The target is a DUF1844 domain-containing protein from an unclassified Candidatus Omnitrophota bacterium: MVEETGLPEPTFAAFLSSLSMQAMMALGELPIPGTNQRREDLEQARYLIDTLGLLQQKTQGNLTPEESQFLENALYELRMRYTQRLQASIPPPPGEPRR

The starting design is an 89-residue minibinder: SEFFEFMTILAFSGLPFRDVLALVALYASILYPDDPGDPAAQRRAARRALRLAEDVLERGAFGPDPEKRRRARRALRRFIRLARRVLAQ

In silico complex, binder last:
Amino acid sequence: MVEETGLPEPTFAAFLSSLSMQAMMALGELPIPGTNQRREDLEQARYLIDTLGLLQQKTQGNLTPEESQFLENALYELRMRYTQRLQASIPPPPGEPRR
Amino acid sequence: SEFFEFMTILAFSGLPFRDVLALVALYASILYPDDPGDPAAQRRAARRALRLAEDVLERGAFGPDPEKRRRARRALRRFIRLARRVLAQ
Repeated sequence: MVEETGLPEPTFAAFLSSLSMQAMMALGELPIPGTNQRREDLEQARYLIDTLGLLQQKTQGNLTPEESQFLENALYELRMRYTQRLQASIPPPPGEPRR
Repeated sequence: SEFFEFMTILAFSGLPFRDVLALVALYASILYPDDPGDPAAQRRAARRALRLAEDVLERGAFGPDPEKRRRARRALRRFIRLARRVLAQ
């Protein structure tokens, strides 16, 4: 039986996963809760990614190897996606092809 | 939510993080397609999900922890069953 309607058990892994999913949602990669719609909010995405970076800094020396690896991988991948989305939101100069 | 558990299990299984994010996004596309009035969109997501999940299981690029590998494989097989149910409708 899956966990009843209560909140999930608070673990650091679940917390990091939640923040990463919220960042994915703000990047427009996951739907807004309760809807089928995806909406890009790059300011919010930046904030959530920076929050993960702050957590990595503040938890240095206190993470399991798996938690440390998660943060490194998540920050790398989310920052790449953020940069790609940011570049796509800037209109190209006249006469240059869009990518 | 089911996304939290699915992502957490896979993200701590040793799989490449890019694959984890792609699987989570496909899971969301099956459950919450961006056009719920177009069943083709859900089917396309389900076919992509099946291909990626089967490829991940076949490669077996899980980490060394047998318990985490077992949980990740179970989660992927449940995901494959979901995708197959969608395609069978």

The site combines a helical surface, including the target's Ser17, Met21, Met24, Phe70, Glu77 and Arg81, with a loop carrying its Glu29, Leu30, Pro31, Asn36 and Arg38. The binder meets it mainly with its first two helices and the loop that follows them. No binding has been measured, and every structure and outcome here comes from a prediction. Each mutant is compared with the parent sequence, meaning the best design so far.

Should I prioritize L21M/K68R when choosing which binders to make? No, predicted binding falls sharply. Leu21, on the binder's second helix, packs against the target's Met24 and Arg81, while its methionine replacement keeps only Met24. On the fourth helix, Arg68 still touches the target's Glu66 but lacks the salt bridge Lys68 makes. The pose shifts, and the binder's Tyr32 loses its backbone hydrogen bond to the target's Arg38.

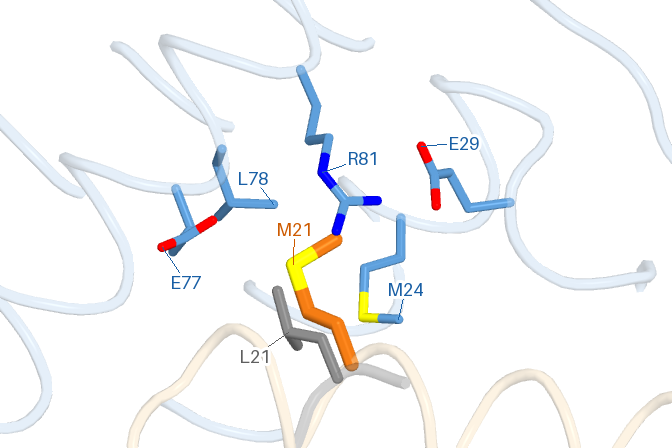
L21M near the target's Met24 and Arg81, with the old side chain in gray, the new one in orange and target residues in blue. Only one of the repeated predictions is pictured each time, with dashes for its possible hydrogen bonds; a bond that most other predictions lack is treated as absent in the text.

True or false: compared with the parent sequence, F4Y/F17N changes binding very little. False, modelled binding deteriorates. The binder adopts a different pose, in which position 4 trades the target's Ser18 and Met21 for Ser20, Met24 and Ala74. Binder Phe17 lies against the target's Phe70, Asn73, Ala74 and Glu77, but Asn17 ends up at the target's Pro33. A small polar group probably suits the original patch poorly.

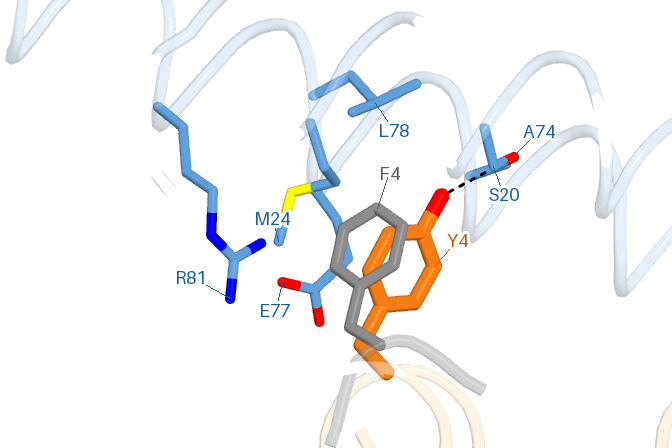
F4Y with the target's Ser20, Met24 and Ala74, the old binder laid onto the new pose.

If L21V/E58R were adopted, would it be worth keeping? No, binding is expected to decline. The pose changes, and binder Val21 merely grazes the target's Met21, perhaps because valine is too short to reach Met24 and Arg81 as leucine does. Position 58, on the third helix, has no lasting target contact with either side chain.

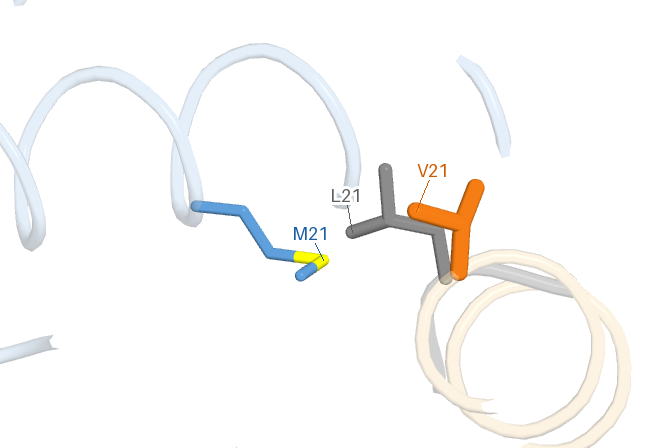
L21V with the target's Met21, the old binder laid onto the new pose.

Is binding enhanced by L21M/A25I? Yes, the prediction is greatly enhanced. This time the binder's Met21 keeps the target's Met24 and Arg81 and adds Glu77. One turn along, Ala25 only brushes the target's Glu29 and Leu30, whereas Ile25 packs against Met24 and Glu29, plausibly filling spare room. L21M fared badly alongside K68R, so its partner mutation evidently matters. This mutant becomes the parent sequence.

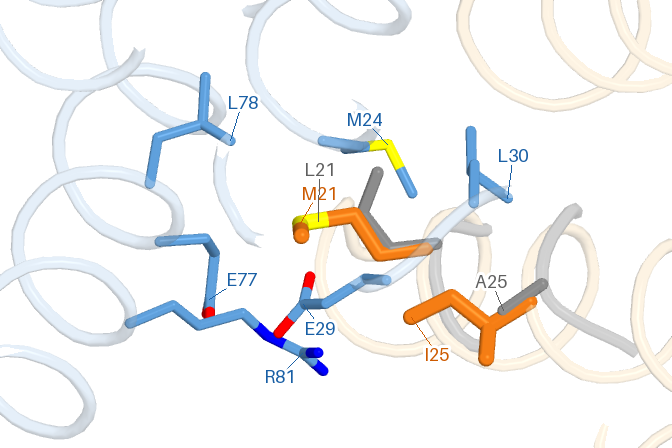
L21M/A25I among the target's Met24, Glu29, Glu77 and Arg81.

What's the predicted effect of F4S/A11M on binding? Negative, and strongly so. On the binder's first helix, Phe4 covers the target's Ala14, Ser17, Ser18 and Met21, all of which Ser4 gives up. Met11 keeps alanine's contact with the target's Phe70 and reaches Ser17, but binder Thr8 loses its hydrogen bond to that serine. Both the missing ring and crowding at position 11 could contribute.

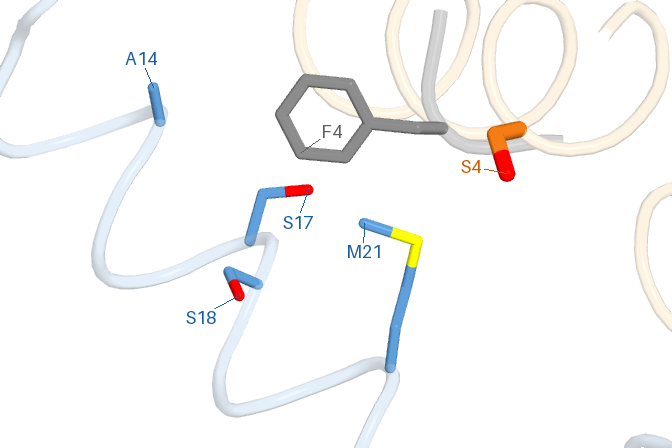
F4S beside the target's Ala14, Ser17, Ser18 and Met21.

Should V24E/K68R be a priority to make? No, computed binding drops steeply, and no reliable pose emerges. In the parent sequence, Val24 rests on the target's Leu30 and Lys68 pairs with its Glu66. A charge against leucine is likely unfavorable, though K68R may share the blame.

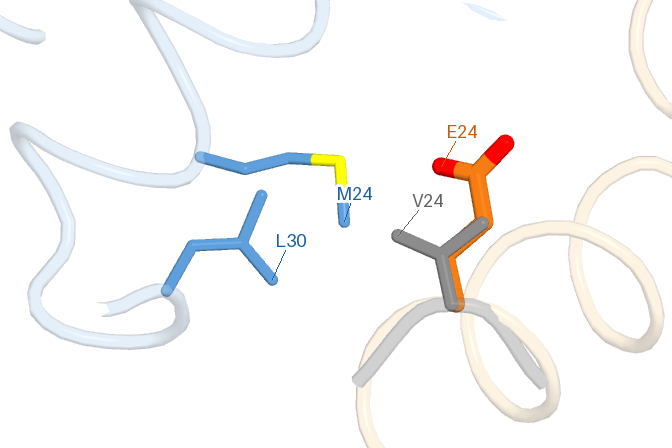
V24E near the target's Met24 and Leu30, the mutant laid onto the parent's pose.

True or false: R18F/D34Y makes little difference to binding. False, predicted binding is far weaker, again with no dependable pose. The binder's Arg18 forms a salt bridge with the target's Glu77, and its loop residue Asp34 lies against the target's Arg38. Aromatic rings remove both complementary charges, which may explain the loss.

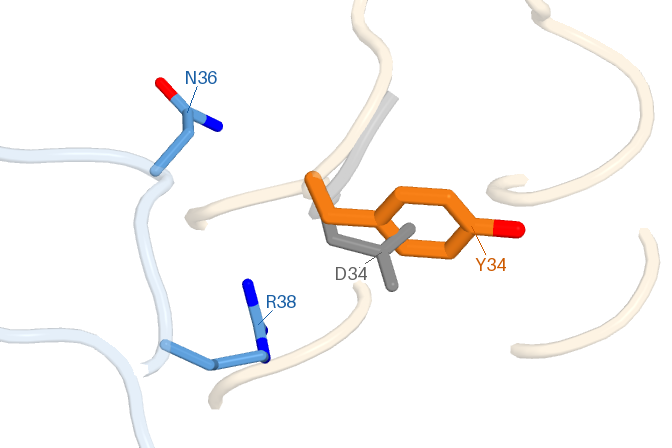
D34Y near the target's Asn36 and Arg38, the mutant laid onto the parent's pose.

Would F3L/D34E be worth keeping if adopted? Yes, modelled binding improves. The contacts don't show why. Binder Leu3 touches the target's Met21 more lightly than Phe3 does, and Glu34 keeps the negative charge but only skims the target's Asn36 and Arg38. Both mutations carry forward into the new parent sequence.

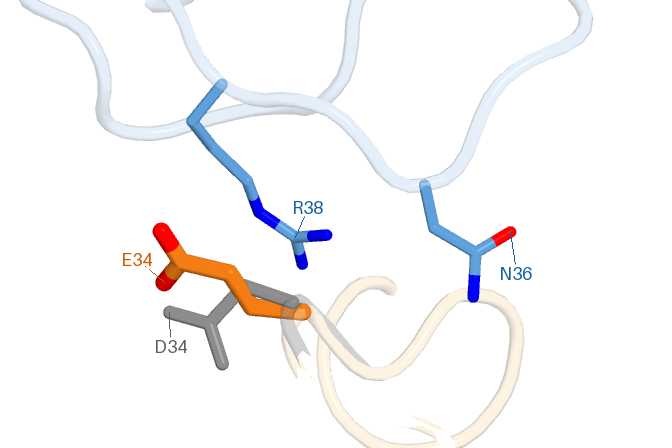
D34E beside the target's Asn36 and Arg38.

Does Y32Q/P33L enhance binding? No, it is predicted to be greatly diminished. In the binder's loop, Gln32 hydrogen bonds to the target's Asn36 and Arg38 but gives up Tyr32's packing on Pro31. Leu33 loses proline's backbone hydrogen bond to Asn36, and binder Ala28 loses its own to Arg38. The rigid proline may help hold this stretch in shape.

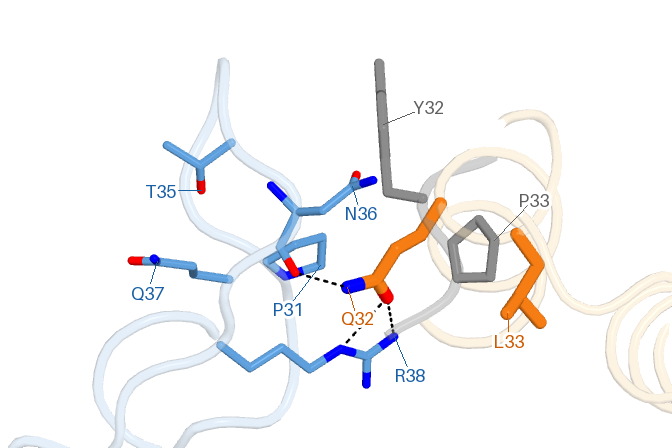
Y32Q/P33L along the target's Pro31, Asn36 and Arg38.

What does L3E/R18W do to predicted binding? Negative is the word, by a wide margin. Binder Glu3 packs on the target's Met21 more than leucine does, but sets a charge against a nonpolar side chain. Trp18 hardly reaches the target's Glu77 and cannot replace arginine's salt bridge, a likely cost.

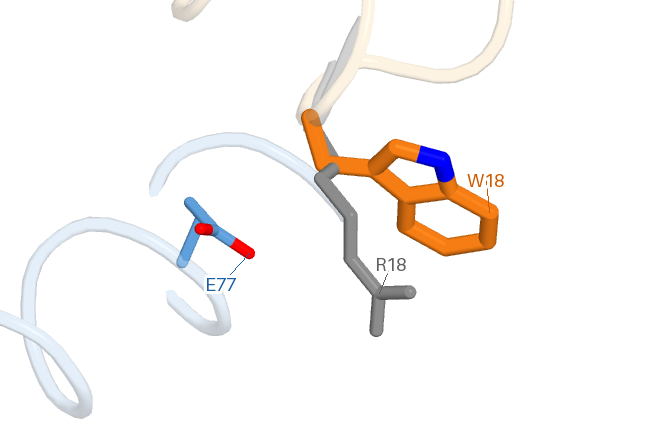
R18W beside the target's Glu77.

Should I put F12D/F17Y high on my list? No, expected binding falls a long way. Binder Phe12 nestles among the target's Ala13, Leu16, Glu66, Glu67 and Phe70, where an aspartate would face both nonpolar groups and like charges. The mutant docks differently, with Asp12 forming a salt bridge to the target's Arg38 and Tyr17 leaving the Phe70 patch for the target's Met21, Met25 and Pro33.

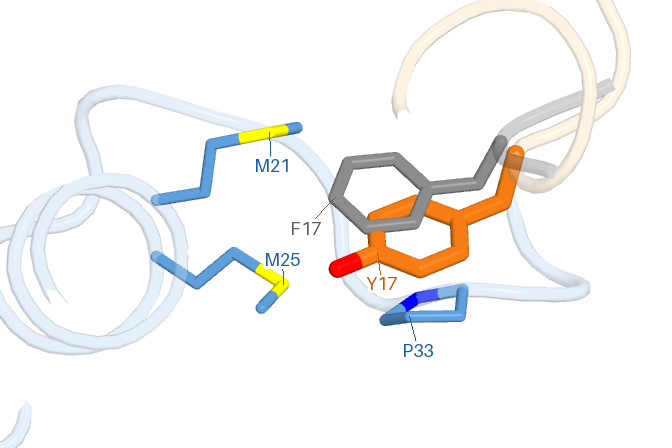
F17Y with the target's Met21, Met25 and Pro33, the old binder laid onto the new pose.

True or false: M7I/A11L leaves binding much as it is. False, it deteriorates badly in the model. Binder Met7 spans the target's Met21 and Phe70, while Ile7 keeps only Met21. Leu11 keeps Phe70 and adds Ser17, yet the binder's Thr8 and Phe4 lose their hydrogen bond and packing with that serine. As with A11M, extra bulk here may push the first helix out of place.

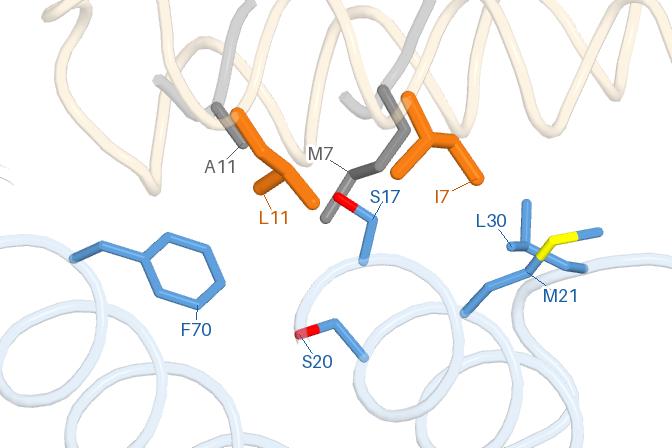
M7I/A11L near the target's Ser17, Met21 and Phe70.

If F17Y/M21D were adopted, should it stay? No, predicted binding declines steeply. The binder's Met21 lies against the target's Met24, Glu77, Leu78 and Arg81, a partly nonpolar spot where aspartate probably sits poorly. In the different pose that results, Asp21 and Tyr17 both meet the target's Met21, and Tyr17 again trades the Phe70 patch for the target's Pro33.

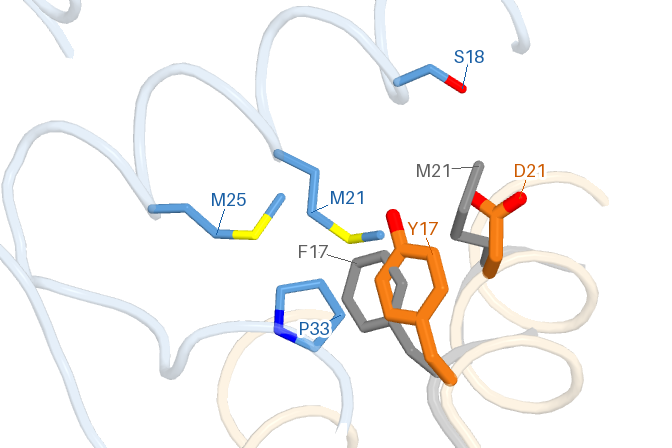
F17Y/M21D with the target's Met21 and Pro33, the old binder laid onto the new pose.

Is binding enhanced by V24L/S29A? No, the prediction is essentially unaltered. Binder Leu24 keeps valine's contact with the target's Leu30 and adds Met21 and Met24, while position 29 only grazes the target's Arg38 either way. The larger hydrophobic side chain seems tolerated, but the parent sequence stays as it is.

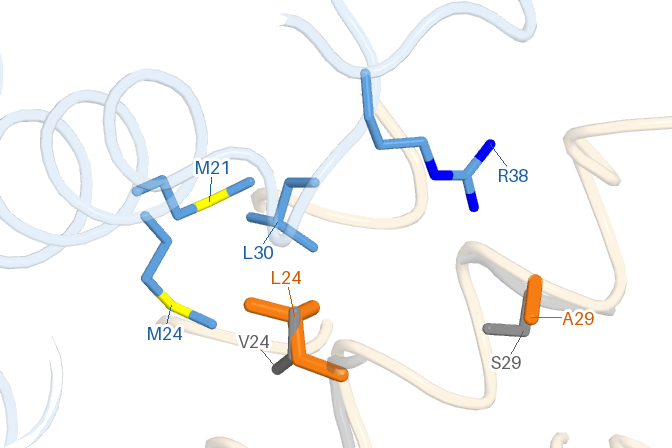
V24L/S29A near the target's Met21, Met24, Leu30 and Arg38.

What's the computed effect of A28Y/E34W on binding? Negative, severely, with no trustworthy pose. Binder Ala28 tucks against the target's Pro31 and makes a backbone hydrogen bond to Arg38, so there may be no room for tyrosine. Tryptophan at position 34 also removes a negative charge near that arginine.

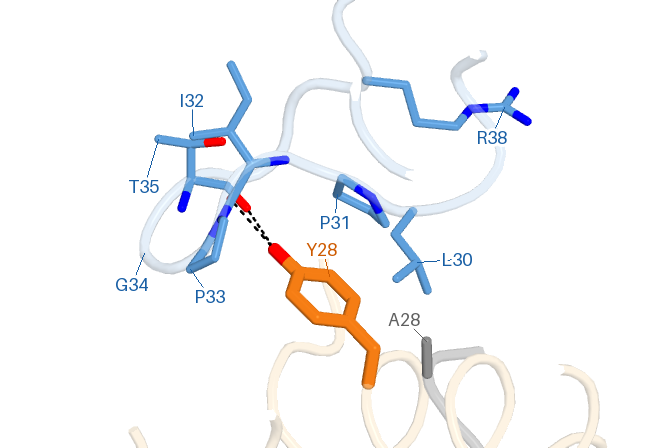
A28Y against the target's Leu30, Pro31 and Arg38.

Should I prioritize F17S/P33Q? No, predicted binding falls heavily and the model cannot place the binder with confidence. Serine is probably too small and polar to cover the target's Phe70 and Ala74 as Phe17 does. Glutamine replaces the binder proline whose backbone bonds to the target's Asn36, and may loosen the loop.

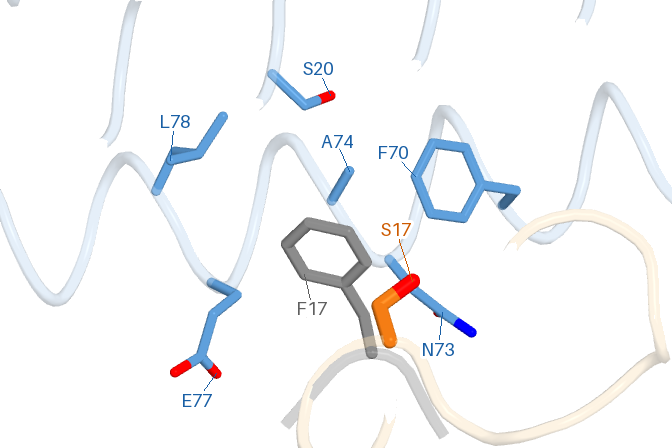
F17S beside the target's Phe70, Asn73, Ala74 and Glu77.

True or false: I25R/Y32G barely changes binding. False, modelled binding is much worse. Binder Arg25 gains a salt bridge with the target's Glu29 but gives up isoleucine's packing on Met24. Gly32 has no lasting contact, and the backbone hydrogen bonds from binder positions 28, 32 and 33 to the target's Arg38 and Asn36 disappear. Glycine may leave the loop too flexible.

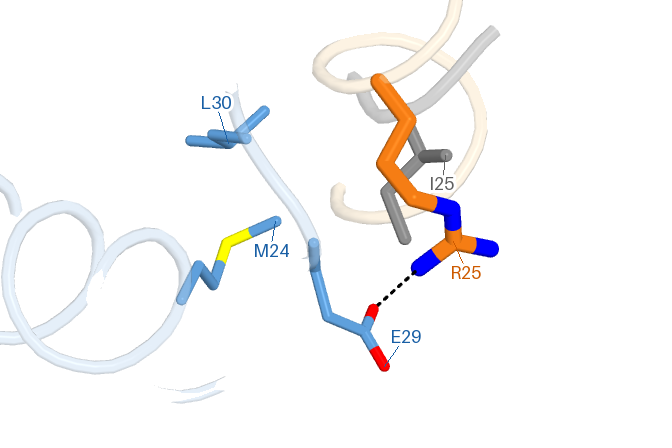
I25R with the target's Met24, Glu29 and Leu30.

If F17M/Y32A were adopted, would it be worth keeping? Yes, predicted binding improves. Binder Met17 preserves phenylalanine's contacts with the target's Phe70, Asn73, Ala74 and Glu77. Ala32 still packs on the target's Pro31 and Asn36 and keeps the backbone bond to Arg38, so the tyrosine ring looks dispensable. The binder's Met21 and Val24 also gain the target's Ala74 and Met24, respectively. Neither mutation can be credited alone, and both are kept.

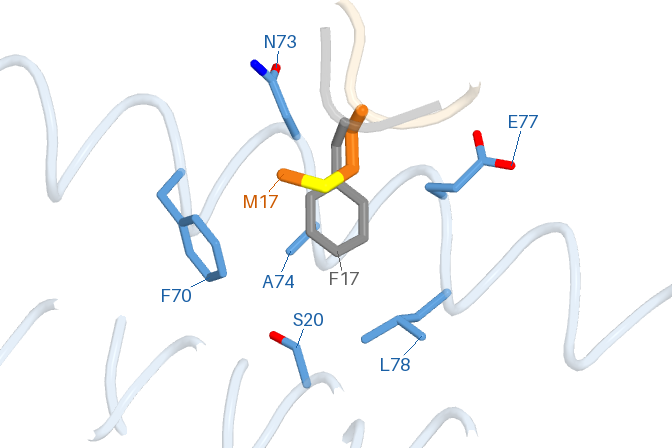
F17M beside the target's Phe70, Asn73, Ala74 and Glu77.

The best design carries F3L/F17M/L21M/A25I/Y32A/D34E, has a confidently modelled interface, and is predicted to bind far better than the start: SELFEFMTILAFSGLPMRDVMALVILYASILAPEDPGDPAAQRRAARRALRLAEDVLERGAFGPDPEKRRRARRALRRFIRLARRVLAQ

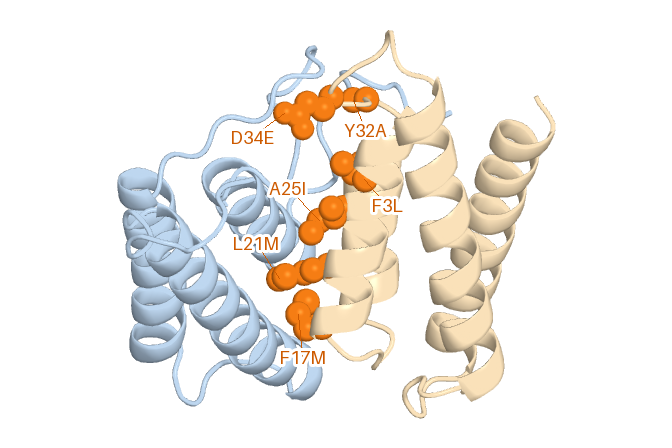
The final complex, with the target in pale blue, the binder in pale orange and side chains that differ from the start as orange spheres.

So what does this target want? Because the mutations come in pairs, the lesson at any one position is an inference, but the predictions favor a broad hydrophobic face. On the binder's first helix, that means Phe4, Met7 and Phe12 over the target's Met21, Phe70 and their neighbors, with a small Ala11 leaving Thr8 able to bond to Ser17. On the second, it means methionine or phenylalanine at 17, and Met21, valine or leucine at 24, and Ile25 around the target's Met24 and Leu30.

At the edges, the predictions favor binder Arg18 opposite the target's Glu77, Lys68 opposite Glu66, and an acidic residue at 34 near Arg38. Ala28, Ala32 and Pro33 meet the target's loop through close packing and backbone hydrogen bonds. They argue against polar or charged side chains in the hydrophobic face, even tyrosine at 17, against bulk at 11 or 28, and against aromatic rings in place of the charges at 18 and 34. Glycine at 32 and replacements for Pro33 also look best avoided.